# Side chains at the interface of a minibinder and an NTF2 fold immunity protein

The target is an NTF2 fold immunity protein from an unclassified Novosphingobium.

Target sequence: MKLTSRSSWLRHGSSVLLVLLSVQVASAEPAACAENVASFQPKSGVVGSAETAKSVAMIYLKPIYGTKPIERQRPFKATLREGVWTVTGSLPRGLDGGVAHISICRRNGKVLRIFHDK

Starting binder: SDEEEYRKILAGMSEEERRLGYRLYRNNPNFRRFFEERARKAKSDERRRRIRAFLLALDKYAEKLENS

Predicted complex (target, then binder):
């Protein structure tokens, strides 16, 4: 004769196991931007502001395209998207030429892309 | 000449830009590598010489700052 019935008091356990572990993919930045290749990487990134991004752009663009052609494209605009600064020149009024473009990792300062339309 | 060209590049930069270029040059091995690759693939001798003169000018600028 066996009598092993232990009725549990668990008649209404609202299971709060729906803890939404929202594992957000923390960053959409390119993998090249996460490479630990700089000897100094501030928390704000090697290129931590739009003004720094424009300065870095000048350092890369002038040796490649020449100082005068790049100076004629001022002002440069810098936008940050997904850990990447895109810096673009402006066309002088009345000209149909192209402009310089450069994409720079905020975190490690790596240049992902650089070209001139014309 | 290459020496004249590198002086023009640095002279056309602000003090902030020159200091930032020095920091990138010293602290980021990809900086020199990027320019060396662009010089190797340069479409003209003028562009190639300009890029290489720029790197030489940064070497000289870095020596000046470090020998204060």
């Amino acid at each position: 004769m066996k009598l092993t019935s232990r009725s549990s008091w668990l008649r209404h356990g609202s299971s709060v196991l729906l803890v939404l572990l929202s594992v957000q993919v923390a960053s959409a930045e390119p993998a090249a931007c996460a490479e630990n290749v700089a000897s100094f990487q501030p928390k704000s990134g090697v290129v931590g502001s739009a003004e720094t991004a424009k300065s870095v752009a000048m350092i890369y663009l002038k040796p490649i395209y020449g100082t005068k052609p790049i100076e004629r494209q001022r002002p440069f605009k810098a936008t940050l998207r997904e850990g990447v600064w895109t810096v673009t020149g402006s066309l002088p009024r009345g000209l149909d030429g192209g402009v310089a473009h450069i994409s720079i990792c905020r975190r490690n300062g790596k240049v992902l892309r650089i070209f001139h339309d014309k | 000449s290459d020496e004249e060209e590198y002086r023009k590049i640095l002279a056309g930069m602000s003090e902030e830009e020159r200091r930032l270029g020095y920091r990138l040059y010293r602290n980021n091995p990809n900086f020199r590598r990027f320019f060396e690759e662009r010089a190797r693939k340069a479409k003209s001798d003028e562009r190639r010489r300009r890029i290489r003169a720029f790197l030489l000018a940064l070497d000289k600028y870095a020596e000046k700052l470090e020998n204060s």

All structures and effects on binding are a prediction model's presumably reasonable guesses, and none has been measured.

## Binder helices 2 and 3

Trial 1 makes E17R/F31W/F34Y/R38Y, which is predicted to destabilize the complex greatly. The variant cannot be placed reliably, so we have only the old contacts to read. Binder E17 pairs with target K62 and R74, which would probably repel an arginine. Binder F31, F34 and R38 cover a hydrophobic patch around target I59, Y60 and I64, where the replacements may fit poorly.

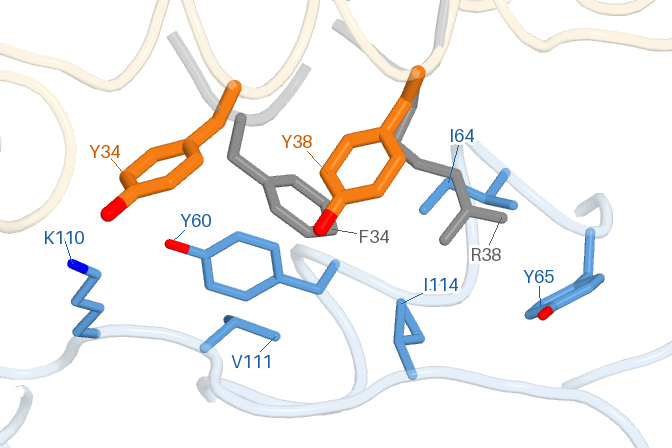
F34Y and R38Y laid onto the earlier pose near target Y60, I64 and I114, with old side chains gray, new ones orange and target residues blue. Each close-up shows one of several predicted models, with close polar atoms joined by dashes; the discussion ignores those that don't recur across predictions.

Trial 2 makes G21V/N27L/N30D/F35I, and the starting design remains by far the better predicted binder. Binder L27 loses the hydrogen bonds to target S39, while I35 keeps target Y60 but lets go of P63 and I64. Binder D30 gains a salt bridge to target K110 but sits near the like-charged target E35.

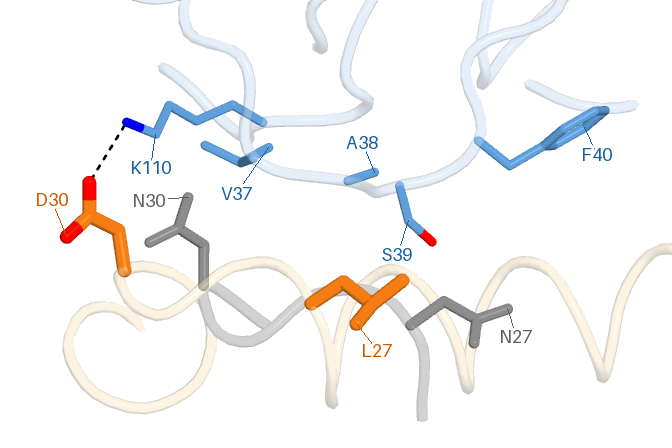
N27L and N30D beside target A38, S39 and K110.

For trial 3, L20S/R26Y/F31M, the computed call is far worse. Binder L20 lies against target S55, V56 and I59, whereas the small, polar serine holds no lasting contact. That is a plausible cause, since binder M31 keeps the phenylalanine's partners and position 26 engages the target in neither design.

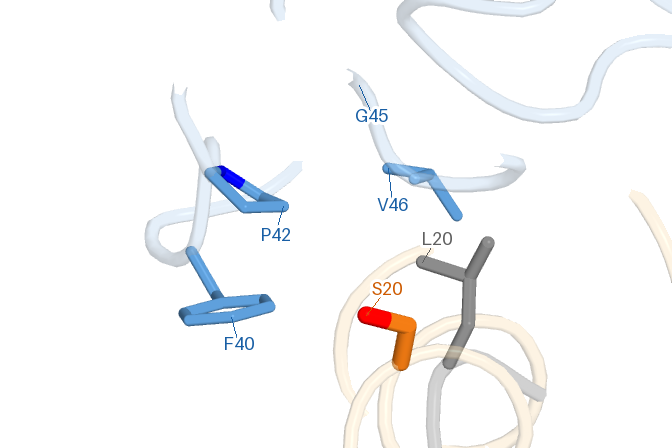
L20S, with the old binder laid onto the new pose and target F40, P42 and V46 drawn.

Trial 4 makes E5L/M13L/E16R/N27H, which is predicted to stabilize the complex. Binder H27 keeps the hydrogen bonding to target S39, adds to it through the backbone, and rests its ring on target F40. Binder position 13 moves from target I59 and K62 to M58, and binder E17 loses its salt bridge to target K62. Binder L5 and R16 make no persistent contact. The histidine is an attractive explanation, though it is not isolated. All four substitutions carry forward as the running best.

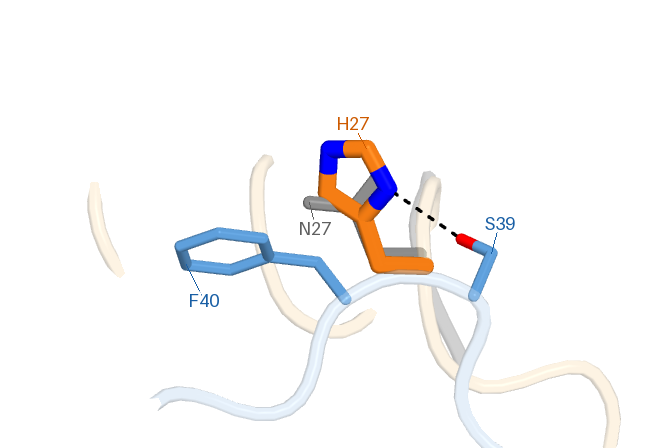
N27H beside target S39 and F40.

## Around target I64

With I9M/R47E/A62V in trial 5, the running best is roughly matched in predicted binding, and stays in place. Binder R47 hydrogen-bonds to the backbone of target I64 and lies against I64 and Y65; glutamate only grazes I64. Binder positions 9 and 62 remain out of steady contact. The arginine seems to matter less than its contacts suggest, although a restored salt bridge from binder E17 to target K62 may compensate.

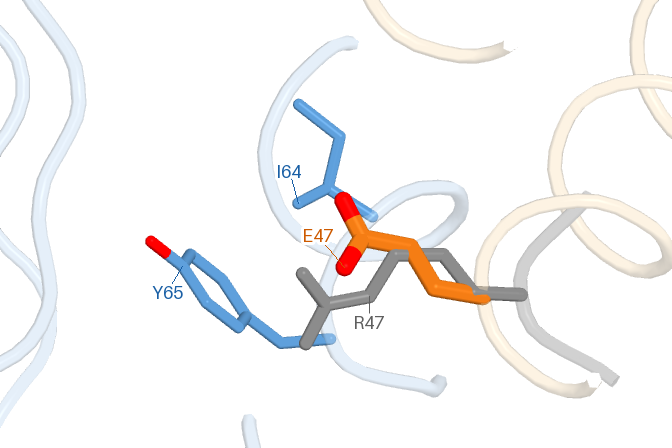
R47E beside target I64 and Y65.

For trial 6, G21A/F35M/R47E, the computed call is no real difference, and nothing is kept. Binder M35 reaches target Y60, P63 and I64 as phenylalanine does, so a long, flexible hydrophobic side chain can apparently stand in for the ring. Binder A21 gains packing against target I59, while E47 again lacks the hydrogen bond to target I64.

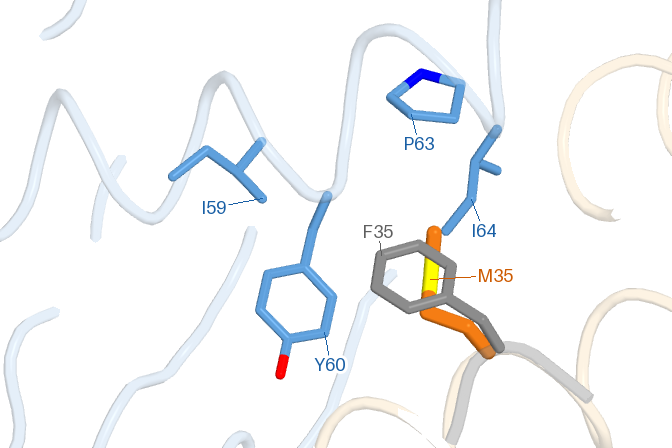
F35M among target Y60, P63 and I64.

## Target I59, Y60 and the neighbouring loops

Trial 7 makes L20I/G21V/N28W/R50Y, which is predicted to destabilize the complex. Binder W28 trades a hydrogen bond to the backbone of target N108 for packing against target V37, N108 and K110. Binder Y50 still touches target P63 but gives up the hydrogen bonds to the P63 and I64 backbone. Binder I20 and V21 both meet target I59, but position 20 loses target S55 and V56. The added packing apparently cannot repay these losses.

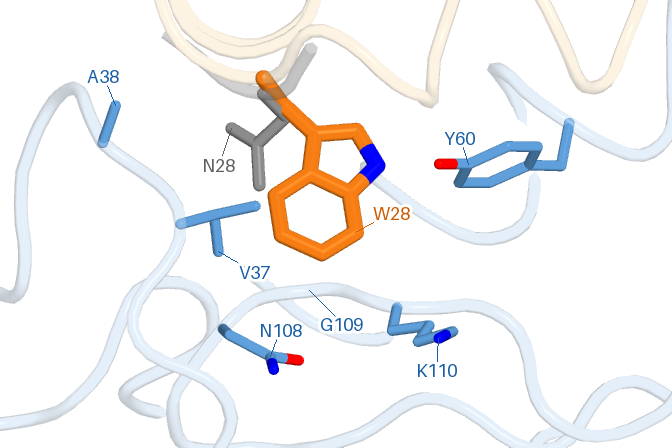
N28W near target V37, N108 and K110.

Against E17Y/G21V/F31D in trial 8, the running best is expected to be much the better binder. The pose shifts: binder D31 leaves target I59 and Y60 for K110 and V111, and binder Y17 exchanges target M58 for T52. A carboxylate is costly to bury on a hydrophobic patch, which may drive the move. Binder V21, again against target I59, may add crowding.

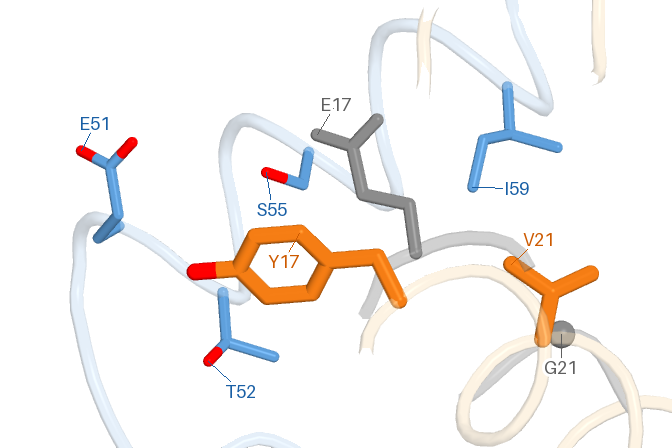
E17Y and G21V near target T52, S55 and I59, with the old binder laid onto the new pose.

For trial 9, L20V/F34M/F54Y, the prediction is far worse. Binder F34 spans target Y60, I64, V111 and I114, but methionine reaches only Y60 and I114, suggesting that the broad ring bridges this surface better. Binder V20 keeps the leucine's partners, and Y54 adds a hydrogen bond to the backbone of target I59. Even renewed salt bridges from binder E17 to target K62 and R74 bring no rescue.

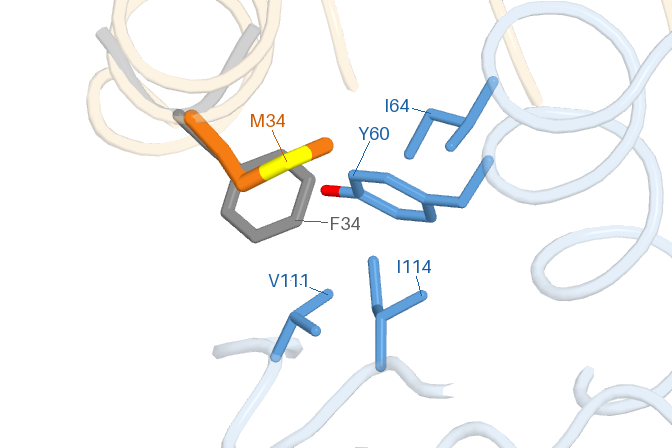
F34M among target Y60, I64, V111 and I114.

Trial 10 makes E17A/P29G/F35Y, which strongly destabilizes the modelled complex. Binder A17 loses the packing against target S55 and M58, and binder G29 loses target V37; glycine may also loosen the start of helix 3. Binder Y35 keeps its packing and hydrogen-bonds to the backbone of target I59 and Y60, but binder F34 comes off target Y60. New hydrogen bonds need not mean a better design.

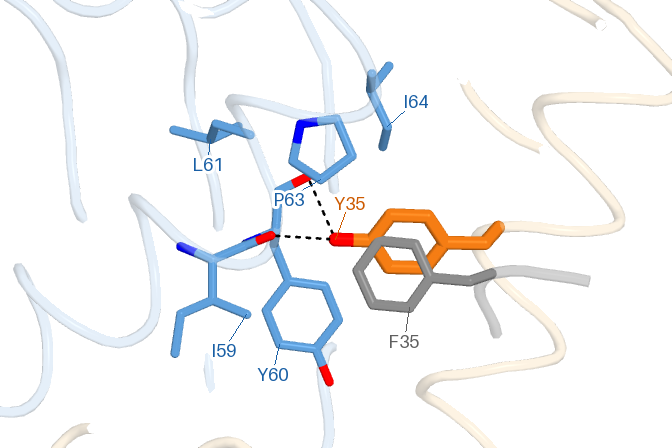
F35Y beside target I59, Y60, P63 and I64.

## From the target's S39 loop to P63

With L20V/H27L/F34M/F54L in trial 11, the running best remains far ahead in predicted binding. Binder L27 retains only part of the hydrogen bonding to target S39, and binder V20 touches only target S55. Binder M34 slips toward target K110 and V111. Although binder L54 still covers target P63, binder F35 loses target P63 and I64, so the hydrophobic centre appears to loosen.

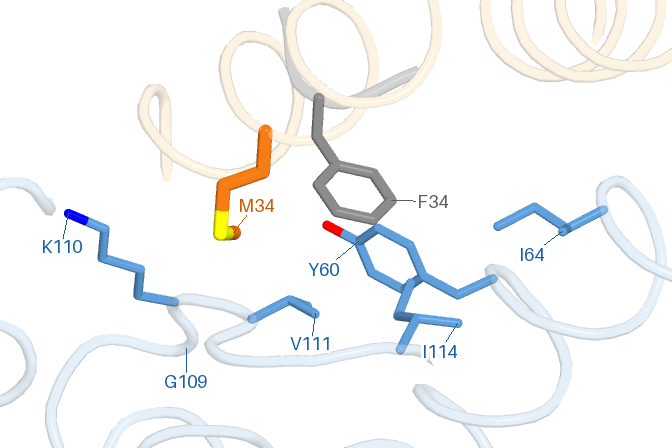
F34M with target Y60, I64, K110 and V111.

For trial 12, H27S/P29M/R38L, the computed call is far worse. Binder S27 keeps the backbone hydrogen bonds to target S39 but loses the side-chain bond and the packing against target F40. Binder M29 adds a backbone hydrogen bond with target V37. Target I64 stays in touch with binder L38 but loses binder F34 and I51, so either region could be responsible.

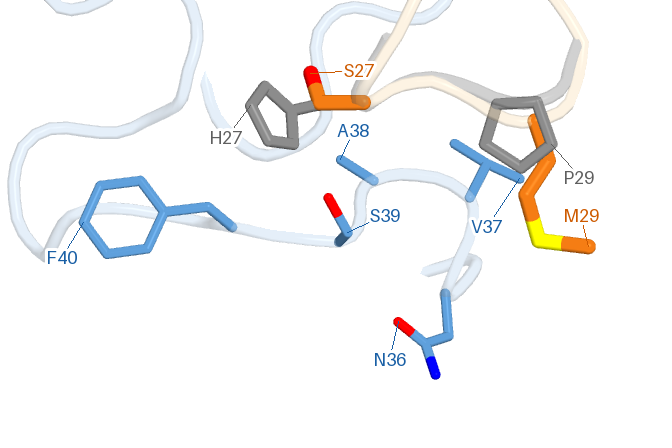
H27S and P29M along target V37, S39 and F40.

Trial 13 makes L13M/R50E/I51Q, and the predicted outcome is a much less stable complex. Binder R50 donates hydrogen bonds to the backbone of target P63 and I64, near a helix end where exposed carbonyls suit a positive side chain. Glutamate cannot do this and loses contact, while binder Q51 only brushes the same residues. Binder M13 gains target I59, K62 and P63, apparently too little to compensate.

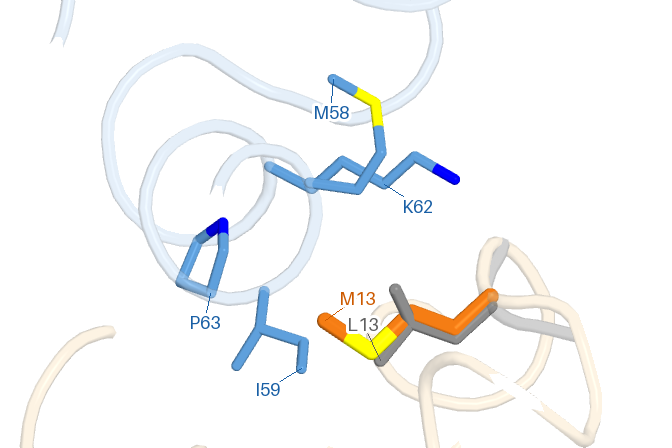
L13M near target M58, I59, K62 and P63.

## Along the target helix from S55 to Y65

With Y6Q/G21A/K43E in trial 14, the running best is outperformed in predicted binding. Binder G21 scarcely reaches target I59; alanine's methyl group settles against it, and binder L13 now touches it too. Alanine also favors a helix more than glycine does. Binder Q6 and E43 have no lasting target contact, so the interface cannot explain any part they play. Alanine cannot take sole credit, particularly as trial 6 includes it and comes out level. All three substitutions carry forward.

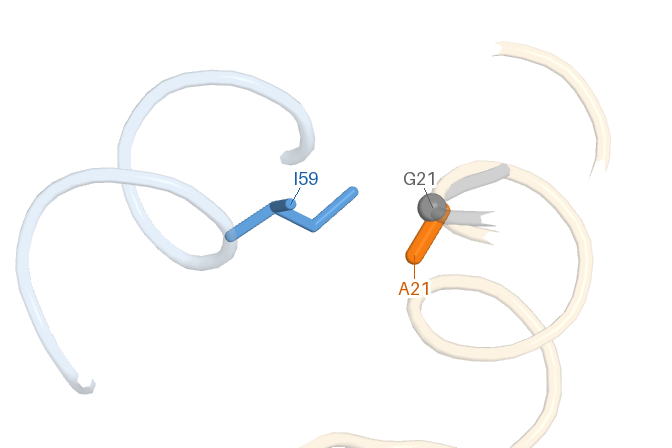
G21A beside target I59.

For trial 15, N30S/R47E/K64A, the computed call is about even, and the running best stays. Binder S30 only grazes target K110, and binder A64 is outside the interface. Binder E47 touches target I64 but loses the hydrogen bond and target Y65. Other losses, including binder F34 from target I64, also seem tolerated here, a warning against resting an explanation on any single contact.

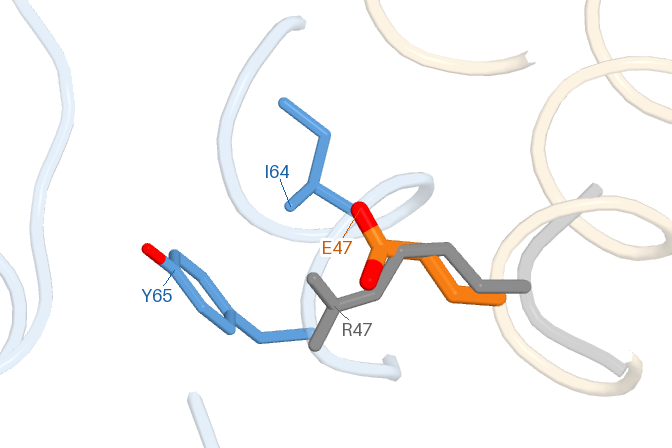
R47E next to target I64 and Y65.

Trial 16 makes E17S/F35V/F54I, which is predicted to destabilize the complex severely. No reliable pose emerges, so the new contacts are unknown. Binder F35 and F54 both cover target P63 in the running best, and shorter, branched side chains probably cannot reach as far. Serine likewise may fall short of target S55 and M58.

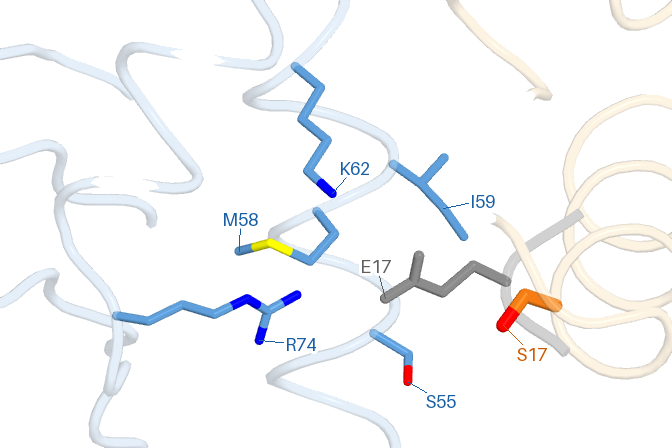
E17S laid onto the earlier pose near target S55, M58, K62 and R74.

## The whole interface

The best design overall comes from trial 14. It carries E5L/Y6Q/M13L/E16R/G21A/N27H/K43E, has a confidently modelled interface, and is predicted to bind better than the start.

Final binder: SDEELQRKILAGLSERERRLAYRLYRHNPNFRRFFEERARKAESDERRRRIRAFLLALDKYAEKLENS

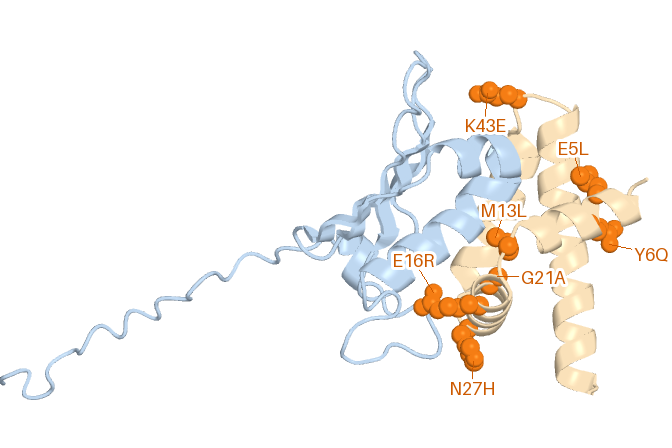
The final complex, with the target pale blue, the binder pale orange and side chains that differ from the start as orange spheres.

Because substitutions always come in groups, the preferences at each position are inferences. The predictions favor hydrophobic cover over target V56, I59, Y60, P63 and I64. On the binder, that means leucine at 20 and 24, isoleucine at 51, and phenylalanine at 31, 34, 35 and 54, with methionine tolerated at 35. Alanine suits binder position 21, whereas valine appears there only in poorer designs.

Around that centre, they favor binder H27 hydrogen-bonding to target S39, binder N28 to the backbone of target N108, and binder R50 to the backbone of target P63 and I64. Binder E17 and R38 are best kept, although E17's salt bridges do not track the outcomes, and binder position 47 accepts glutamate.

The predictions argue against shrinking the central hydrophobic side chains, putting acids at binder 31 or 50, and trading hydrogen bonds to the target backbone for bulk.